An aspartate sits near the end of a helix, its negative charge exposed and a glycine right beside it. It belongs to our target, an aminoacyl-tRNA synthetase class I anticodon-binding domain-containing protein from Actinomycetota, and our binder is an antibody Fv. Every structure here is a model, and every verdict on binding is a prediction drawn from a computed score of that interface, with nothing measured.

Here is the target: MVLLGEAPEMLAFLFTAGDAVVIEEDARATLKEGAADVLDAAIGALEPLEDFSAEPIQAALREAIVDGLGVKPRLAFGPLRVAVSGRRISPPLFESMEILGRESSLGRLRALRASL

And here is the starting antibody: VH: DVQLQESGPSLVKPSQTLSLTCSVTGDSISGYSWSWIRKFPGNRLEYMGYVGDDGRTKYNPSLKSRISITRDTSKNQYYLDLNSVTTEDTATYYCANLGLGYWGQGTLVTVSA VL: DIVLTQSPATLSVTPGNSVSLSCRASQSIGKNLHWYQQKSHESPRLLIKYASIRNSGIPSRFRGRGRGTRFRLSINSVETEDFGMYFCQQLRNGPWTFGGGTKLEIK

Predicted structure:
């Protein structure tokens, strides 16, 4: 419901092939030291995840990044938003990953990781 | 810089509860997960469990019925309680934040009659 | 639980030579494996994250590789400061279990 009220360009990444997602320069600039570690933890958690829906995705990422890396929850998912949407600010991350599916989500995380 | 320090008894009798405190300085324990790990006399490490940022816990199944990890954010401390100890629980106990790489110096606890 | 088996239990080496330590997982853990060093009377030190990524400040002579169930830590041209215990740890699922360790000692 909330996604329907947002500008079309904010939703475009959901309909873009993973290799066509462009990381905006201002979004890339927000990536701090440790972004690679966050991306590695996320890839590790999501590859074996059986139920690729929003709540299980969130739980797996929280355990790997917040609990495993010791990253504060409000700071934990920035690099993932950049990877998935190409933008600093995006629709809800975990719901977006569910919509995109496992292959597209992992592909986007891996693409950003490789560029670091 | 973050520092962790274990405190508690160095000797505990069999069947008693081992209780340890980890005091954290340099940052708040809120918003992070905090672990207990132990090293046995043969240099084997065992991950015991953690308490998370929202108070949730996850324990090694081998200890599940005996272990409790709690925290007090107002004191910036977290705790280990291990019930019904035996001589096999003799180990050096460490508190840690594994993701950030912070470990206490460890405290040896001997379980002996 | 995921069991990690490290070998050898003890490895004797003359400083300047190179060594390789093994860690085997009882099931696939992808690249979800860390390597630690622990010297006598010190806390464990994180060396390698996610099988192959050196932690900040770790010398380039430490290298990790592997995926799935088989992992190795290499130390090129061992220095006297490198002697001690080495542990692998899996991060696939909690509890995040450790291997039994390898003692690296002077020959």
């Amino acid at each position: 419901m909330v996604l329907l009220g947002e500008a079309p360009e904010m939703l475009a990444f959901l309909f873009t092939a993973g290799d066509a997602v462009v990381i905006e320069e201002d979004a890339r600039a927000t990536l701090k030291e440790g972004a690679a570690d966050v991306l590695d933890a996320a890839i590790g958690a999501l590859e074996p995840l059986e139920d690729f829906s929003a709540e299980p995705i969130q739980a797996a990422l929280r355990e790997a990044i917040v609990d495993g890396l010791g990253v504060k929850p409000r700071l934990a998912f920035g690099p993932l938003r950049v990877a998935v949407s190409g933008r600093r600010i995006s629709p809800p991350l975990f719901e977006s990953m569910e919509i995109l599916g496992r292959e597209s989500s992992l592909g986007r995380l891996r693409a950003l990781r490789a560029s670091l | 810089d973050v520092q962790l320090q274990e405190s508690g008894p160095s000797l505990v009798k069999p069947s008693q509860t081992l209780s340890l405190t980890c005091s954290v300085t340099g940052d708040s324990i809120s918003g992070y997960s905090w672990s207990w790990i132990r090293k046995f006399p043969g240099n084997r490490l065992e991950y015991m469990g953690y308490v998370g940022d929202d108070g949730r816990t996850k324990y090694n199944p081998s200890l599940k019925s005996r272990i409790s990890i709690t925290r007090d954010t107002s004191k910036n401390q977290y705790y280990l309680d291990l019930n019904s100890v035996t001589t096999e629980d003799t180990a050096t106990y460490y508190c840690a934040n594994l993701g950030l790489g912070y470990w206490g110096q460890g405290t040896l606890v001997t379980v002996s009659a | 639980d995921i069991v990690l088996t490290q070998s050898p239990a003890t490895l004797s080496v003359t400083p300047g030579n190179s060594v390789s330590l093994s860690c085997r997982a009882s099931q696939s853990i992808g690249k979800n494996l860390h390597w630690y060093q622990q010297k006598s009377h010190e806390s464990p030190r994180l060396l390698i994250k996610y099988a192959s990524i050196r932690n900040s400040g770790i010398p380039s002579r430490f290298r990790g590789r592997g995926r799935g169930t088989r992992f190795r830590l290499s130390i090129n041209s061992v220095e006297t400061e490198d002697f001690g215990m080495y542990f692998c740890q899996q991060l696939r699922n909690g509890p995040w279990t450790f291997g039994g360790g390898t003692k690296l000692e002077i020959k």

Heavy-chain residues carry the prefix H:, light-chain residues L:, and target residues none. Numbering runs sequentially along each chain.

Our aspartate is Asp67. At the start it takes hydrogen bonds from H:Ser33 and H:Tyr50 and forms a salt bridge with H:Arg56. Arg62 and Glu63 lie earlier in its helix, while Gly68 and Leu69 lead into a loop bearing Gly70 and Lys72. The light chain also reaches a second helix, around Asp37 and Ala41. Each trial mutates the best design so far, which we call the parent, and is judged against it.

Trial 1, H:p.Lys58Arg, is predicted to bind worse. The lysine, in CDR-H2, forms a salt bridge with Glu63. Arginine keeps the charge, yet the model can no longer place the antibody with confidence. Perhaps the broader guanidinium group fits poorly here, but we have no reliable contacts to check.

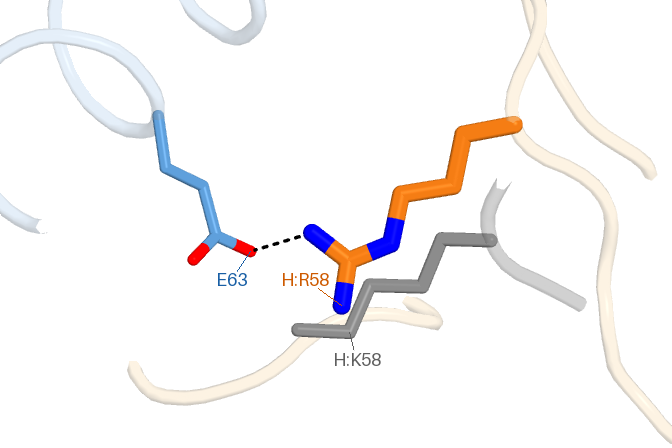
H:p.Lys58Arg beside Glu63, with the old side chain gray, the new one orange and target residues blue, as in all the close-ups. Only one of the repeated predictions is pictured each time, with dashes for its possible hydrogen bonds; the discussion ignores those that don't recur across predictions.

Trial 2 brings H:p.Asn97Gly, which is predicted to impair binding. This CDR-H3 asparagine only grazes Gly70, and the variant has no dependable pose. So faint a contact explains little, though glycine may loosen the loop.

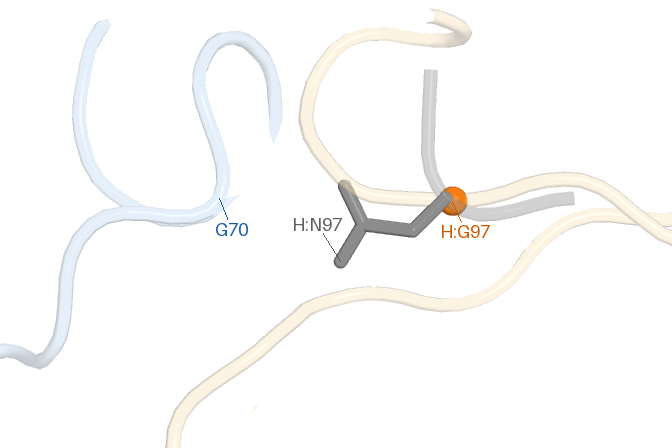
H:p.Asn97Gly near Gly70, with the variant laid onto the parent's pose.

In trial 3, H:p.Gly99Phe/L:p.Ile53Val/L:p.Arg92Phe is predicted to be severely damaging. In the parent, H:Gly99 makes a backbone-to-backbone hydrogen bond with Gly68, L:Ile53 brushes Asp40 and Arg113, and L:Arg92 rests on Pro48. No convincing complex emerges for the variant. A phenyl ring where two backbones meet is a plausible culprit, but we cannot separate the three mutations.

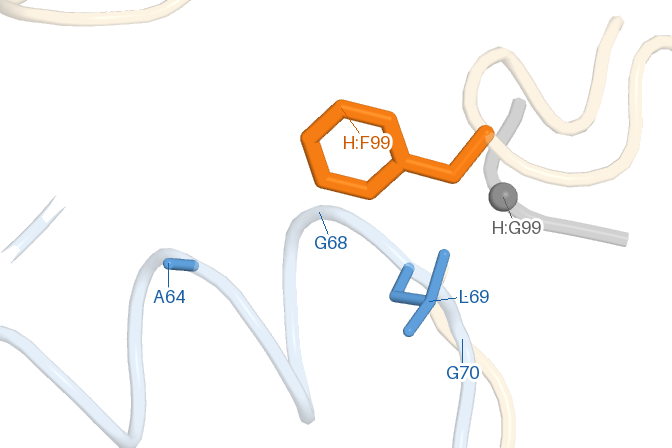
H:p.Gly99Phe with Ala64, Gly68, Leu69 and Gly70.

Trial 4, H:p.Asp53Asn, is inferior by the score. This CDR-H2 aspartate pairs with Arg62 and lies against Val66, though it is also close to the like charge of Asp67. Asparagine keeps the shape and drops the charge, and the pose becomes uncertain. The attraction to Arg62 probably outweighs the repulsion.

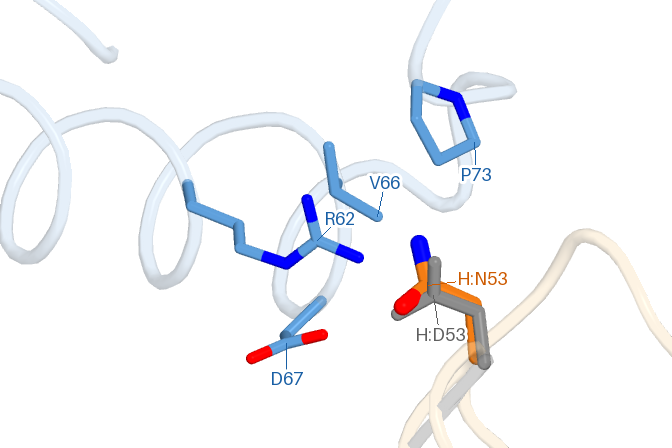
H:p.Asp53Asn laid onto the parent's pose, among Arg62, Val66, Asp67 and Pro73.

For trial 5 we move to CDR-L1, where L:p.Asn32Arg is predicted to improve binding. The asparagine lies against Gly44, whereas the longer arginine reaches Ala64, and the whole pose shifts. L:His34 now hydrogen bonds to the backbone of Gly68, and L:Lys49 to that of Leu69. H:Gly99 switches its backbone bond from Gly68 to Asp67, and H:Tyr32 leaves Gly70. H:Asp53 also eases away from Asp67.

The arginine itself forms no salt bridge, so the benefit may come from this reseating. The last turn of a helix has carbonyl oxygens with no helical partner, and the light chain now offers donors to that stretch. This variant becomes the parent.

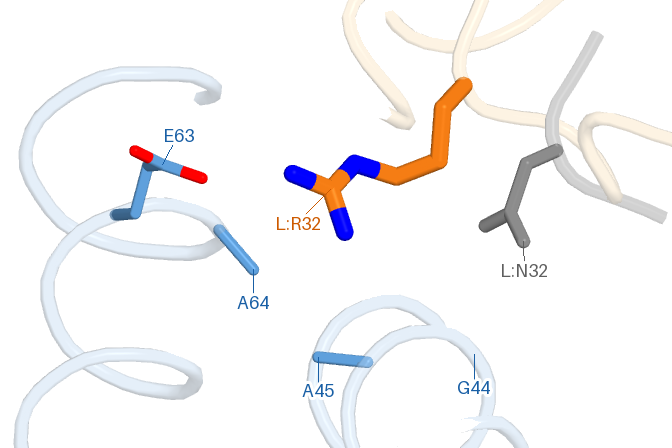
L:p.Asn32Arg with Gly44, Ala45, Glu63 and Ala64.

Trial 6 tries L:p.Arg32Tyr at the same position, and the design is predicted to bind worse. Tyrosine gives up Ala64 to lie on Gly44 and hydrogen bond to the backbone of Ala41 and Ala45, while L:Arg92 gains a bond to the Gly44 backbone. But L:Tyr50 loses its packing on Ala41 and Ala64. Apparently the new bonds do not repay that loss.

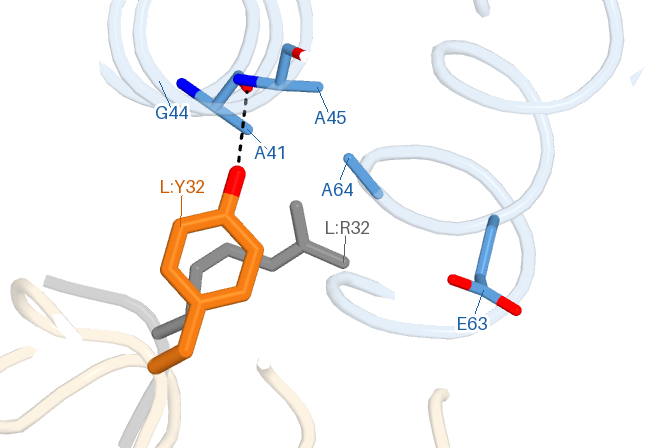
L:p.Arg32Tyr with Ala41, Gly44, Ala45, Glu63 and Ala64.

Trial 7, H:p.Tyr50Ile, is predicted to stabilize the complex. In the parent's pose, this CDR-H2 tyrosine hydrogen bonds to Glu63. Isoleucine cannot do that and packs against Asp67 instead. A compact side chain may simply fit the helix face better, and an exposed hydrogen bond is often worth little because water can replace it. We carry the isoleucine forward.

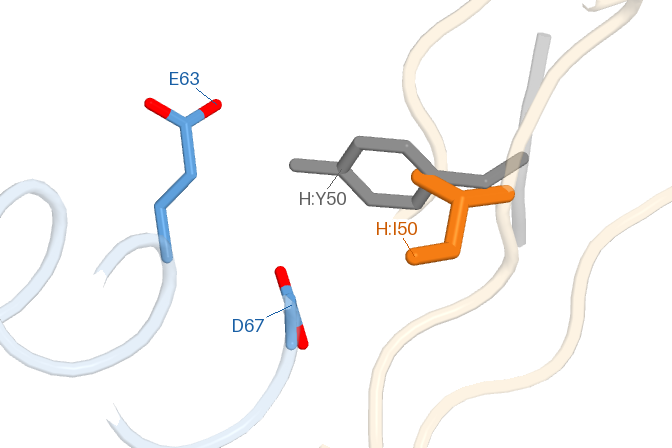
H:p.Tyr50Ile with Glu63 and Asp67.

With H:p.Asp53Leu/H:p.Lys58Arg/L:p.Leu91Tyr, trial 8 is predicted to bind far worse. H:Leu53 keeps the aspartate's contact with Pro73 and sheds the repulsion from Asp67, but forfeits the Arg62 salt bridge. H:Arg58 pairs with Asp67 in place of Glu63, and L:Tyr91 presses on Gly68, which the leucine only skims. Meanwhile L:Tyr50 moves from Ala64 toward Asp40, and H:Ser33 stops packing on Asp67. The lost salt bridge echoes trial 4, though any of the three could contribute.

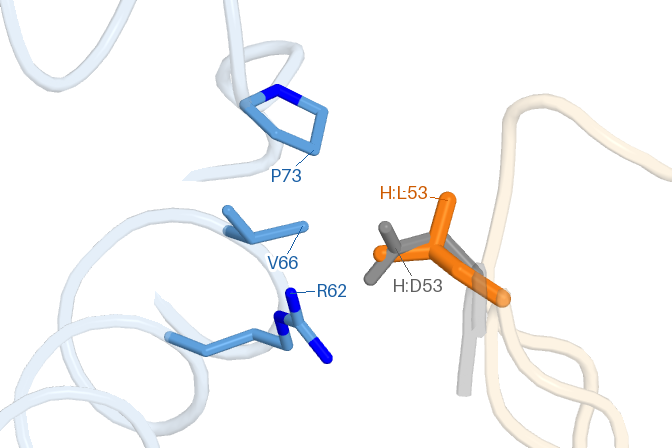
H:p.Asp53Leu with Arg62, Val66 and Pro73.

Trial 9 combines H:p.Tyr32Asn/H:p.Ser33His/L:p.Ile53Val and is predicted to destabilize the complex greatly. In the parent, H:Tyr32 lies along Lys72, H:Ser33 hydrogen bonds to Asp67 and packs against it, and L:Ile53 touches Asp37. The variant finds no trustworthy pose. Crowding by histidine or loss of the aromatic ring could be responsible, but neither is isolated here.

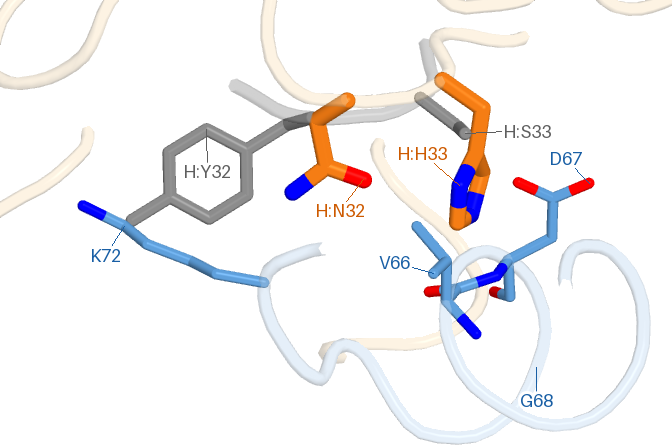
H:p.Tyr32Asn/H:p.Ser33His laid onto the parent's pose, near Val66, Asp67, Gly68 and Lys72.

In trial 10, H:p.Ser33Asn alone is predicted to impair binding sharply. Asparagine can donate hydrogen bonds as serine does, yet the model again fails to settle on a pose. I would infer that the space between CDR-H1 and Asp67 suits a small hydroxyl and little more, which also fits the histidine result.

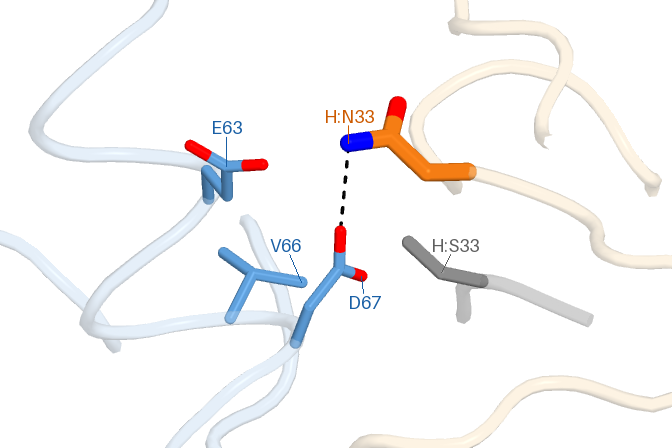
H:p.Ser33Asn with Glu63, Val66 and Asp67.

Trial 11, L:p.Tyr50Asp, is predicted to be damaging. This CDR-L2 tyrosine spans both helices, touching Ala41, Ala64, Gly68 and Leu69 and hydrogen bonding to the Ala64 backbone. Aspartate retains only Leu69, and across the interface H:Asp27 loses its salt bridge with Lys72. A broad ring can cover this patch of mostly small, nonpolar residues, while a short carboxylate presumably leaves it bare.

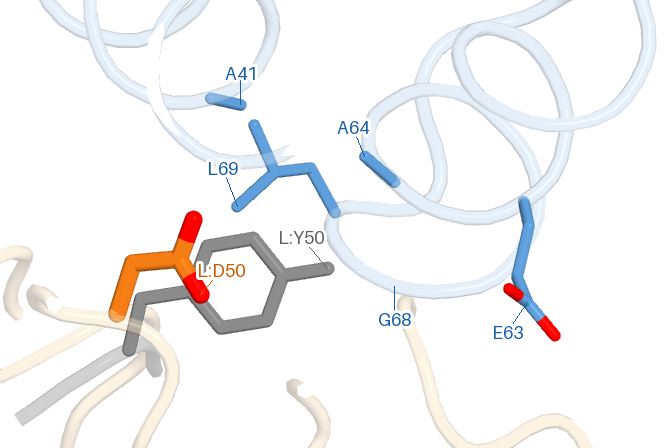
L:p.Tyr50Asp with Ala41, Glu63, Ala64, Gly68 and Leu69.

Next, in trial 12, H:p.Gly31Asp/H:p.Thr57Ile/H:p.Leu98Val is predicted to be advantageous. H:Gly31, in CDR-H1, hardly reaches Lys72 and Pro73, whereas the aspartate packs against Lys72. The charges are complementary, although no salt bridge appears between them. H:Ile57, like the threonine before it, makes no lasting target contact, and H:Val98 gives up a faint touch on Asp67. Elsewhere H:Arg56 regains its salt bridge to Asp67, and H:Ser33 packs less against that residue. The credit belongs to the set, and all three mutations enter the parent.

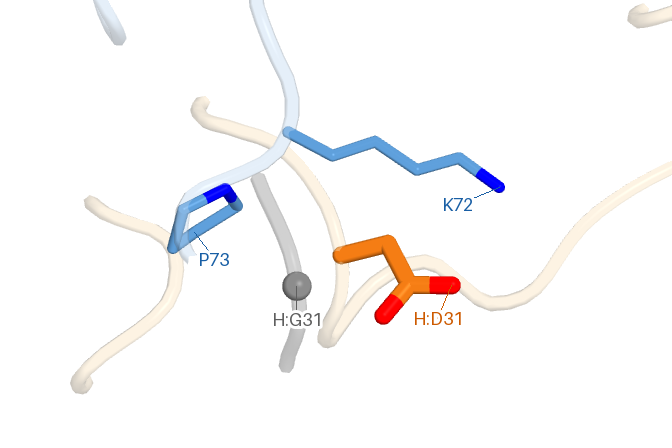
H:p.Gly31Asp with Lys72 and Pro73.

Trial 13 restores an original residue with L:p.Arg32Asn, and it is far inferior by the score. The Ala64 contact gives way to a glancing one with Gly44. L:Lys49 loses its bond to the Leu69 backbone, and renewed packing of H:Ser33 on Asp67 does not compensate. This supports the idea that the arginine helps seat its light-chain neighbours.

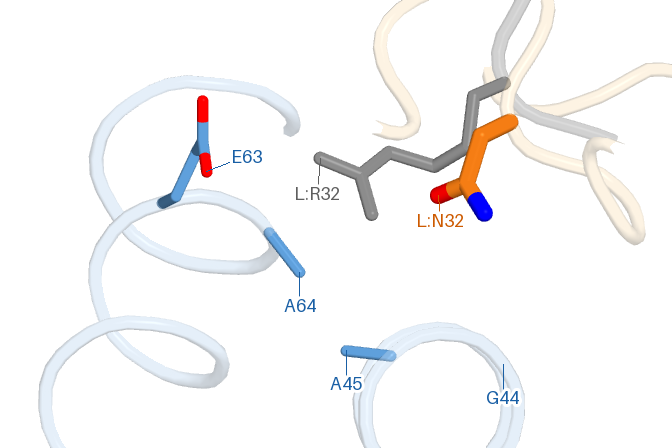
L:p.Arg32Asn with Gly44, Ala45, Glu63 and Ala64.

In trial 14, L:p.Ile53Leu is predicted to be tolerated, with essentially no change. Both side chains rest against Asp37 from CDR-L2, so this peripheral contact seems indifferent to where the chain branches. The parent keeps its isoleucine.

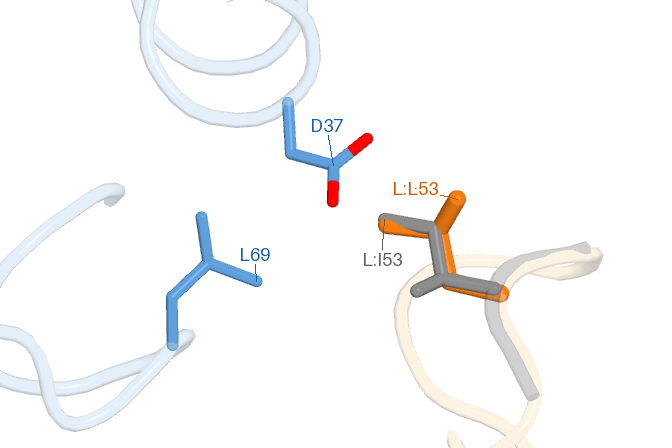
L:p.Ile53Leu with Asp37 and Leu69.

Trial 15, L:p.Leu91Thr, is predicted to bind much worse. The CDR-L3 leucine scarcely meets Gly68, and threonine has no stable contact at all. The larger changes are nearby: L:His34 and L:Lys49 lose their backbone bonds to Gly68 and Leu69, and L:Lys49 no longer packs on Leu69. L:Trp96 settles onto Gly68 and H:Ser33 onto Asp67, without rescuing the design. The leucine probably supports the shape of the binding surface.

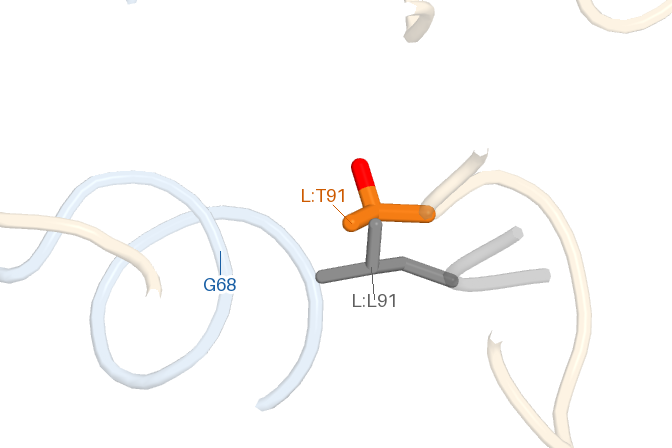
L:p.Leu91Thr beside Gly68.

For trial 16, L:p.Arg32Ile/L:p.Lys49Val/L:p.Trp96Tyr is predicted to impair binding heavily. It replaces the arginine on Ala64, the framework lysine bonded to Leu69, and the CDR-L3 tryptophan covering Glu63 and Asp67. Valine has no side-chain donor, and tyrosine offers a smaller ring. With three changes and no credible pose, we cannot apportion the loss.

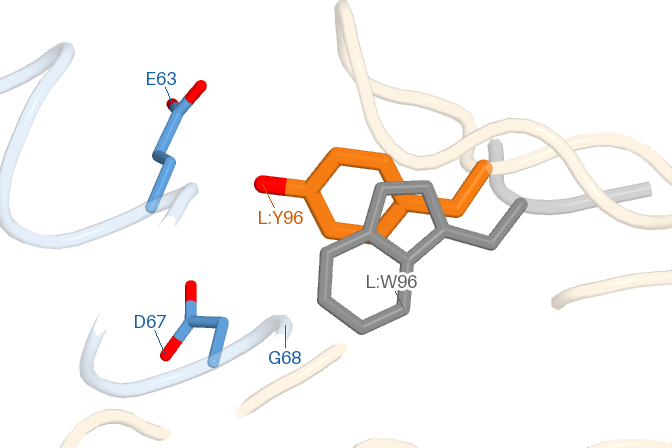
L:p.Trp96Tyr with Glu63, Asp67 and Gly68.

Trial 17, H:p.Gly99Val, is predicted to destabilize the complex strongly. The glycine lightly skirts the stretch from Asp67 to Gly70. Valine packs on Gly68 and Leu69, and other contacts appear: H:Ser33 on Asp67, H:Asp53 on Val66, and a bond from L:Tyr50 to the Gly68 backbone. However, L:Arg32 leaves Ala64, and L:His34 and L:Lys49 lose their backbone bonds. The side chain seems to act as a wedge, as phenylalanine may have done in trial 3.

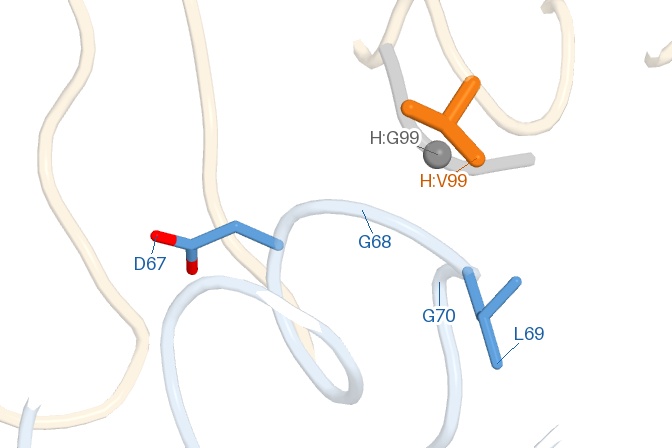
H:p.Gly99Val with Asp67, Gly68, Leu69 and Gly70.

In trial 18, H:p.Lys58Asn leaves predicted binding about the same. The Glu63 salt bridge disappears, and asparagine makes no persistent contact in its place. That bridge therefore looks dispensable in this parent, and the earlier trouble with arginine may reflect its bulk. The lysine stays.

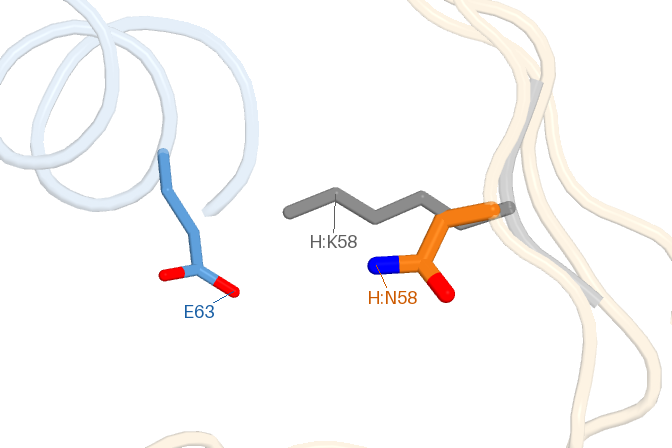
H:p.Lys58Asn beside Glu63.

The best design overall is the one from trial 12, carrying H:p.Gly31Asp/H:p.Tyr50Ile/H:p.Thr57Ile/H:p.Leu98Val/L:p.Asn32Arg. It is predicted to bind far better than the starting antibody, and its interface is modelled with confidence.

Here is its sequence: VH: DVQLQESGPSLVKPSQTLSLTCSVTGDSISDYSWSWIRKFPGNRLEYMGIVGDDGRIKYNPSLKSRISITRDTSKNQYYLDLNSVTTEDTATYYCANVGLGYWGQGTLVTVSA VL: DIVLTQSPATLSVTPGNSVSLSCRASQSIGKRLHWYQQKSHESPRLLIKYASIRNSGIPSRFRGRGRGTRFRLSINSVETEDFGMYFCQQLRNGPWTFGGGTKLEIK

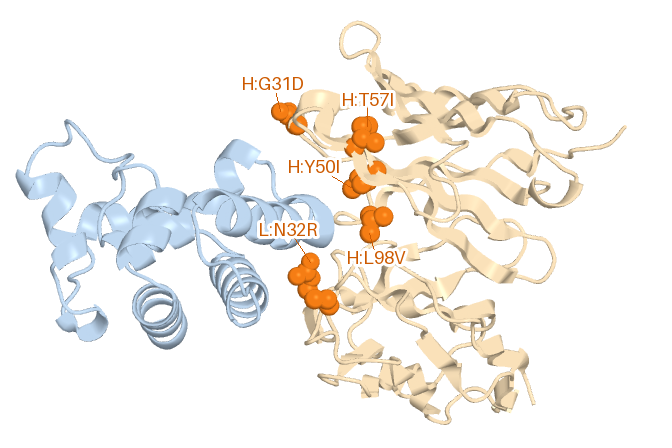
The whole final complex, with the target pale blue, the binder pale orange and side chains that differ from the start as orange spheres.

So what does this target want? The predictions favor a close fit around the helix end from Ala64 to Leu69. They favor hydrogen-bond donors for its backbone, supplied by L:His34, L:Lys49 and L:Tyr50, with the ring of L:Tyr50 covering the patch between the helices. The long L:Arg32 on Ala64 and the nonpolar L:Leu91 appear to hold that arrangement in place, and glycine at H:99 leaves it room.

Around Asp67, the preferred design offers the small hydroxyl of H:Ser33, the compact H:Ile50, the positive H:Arg56 and the ring of L:Trp96, though the last two are never tested alone. Arg62 favors an acidic partner at H:53. Lys72 is met by H:Asp27, H:Asp31 and H:Tyr32, whose separate worth remains uncertain. There is some freedom at the edges, with leucine accepted at L:53 and asparagine at H:58.

The predictions argue against adding bulk at H:33, H:58 or H:99, neutralizing H:Asp53, or shrinking H:Asn97, L:Arg32, L:Tyr50 or L:Leu91. Above all, they disfavor new contacts that come at the cost of the light chain's hold on the end of that helix.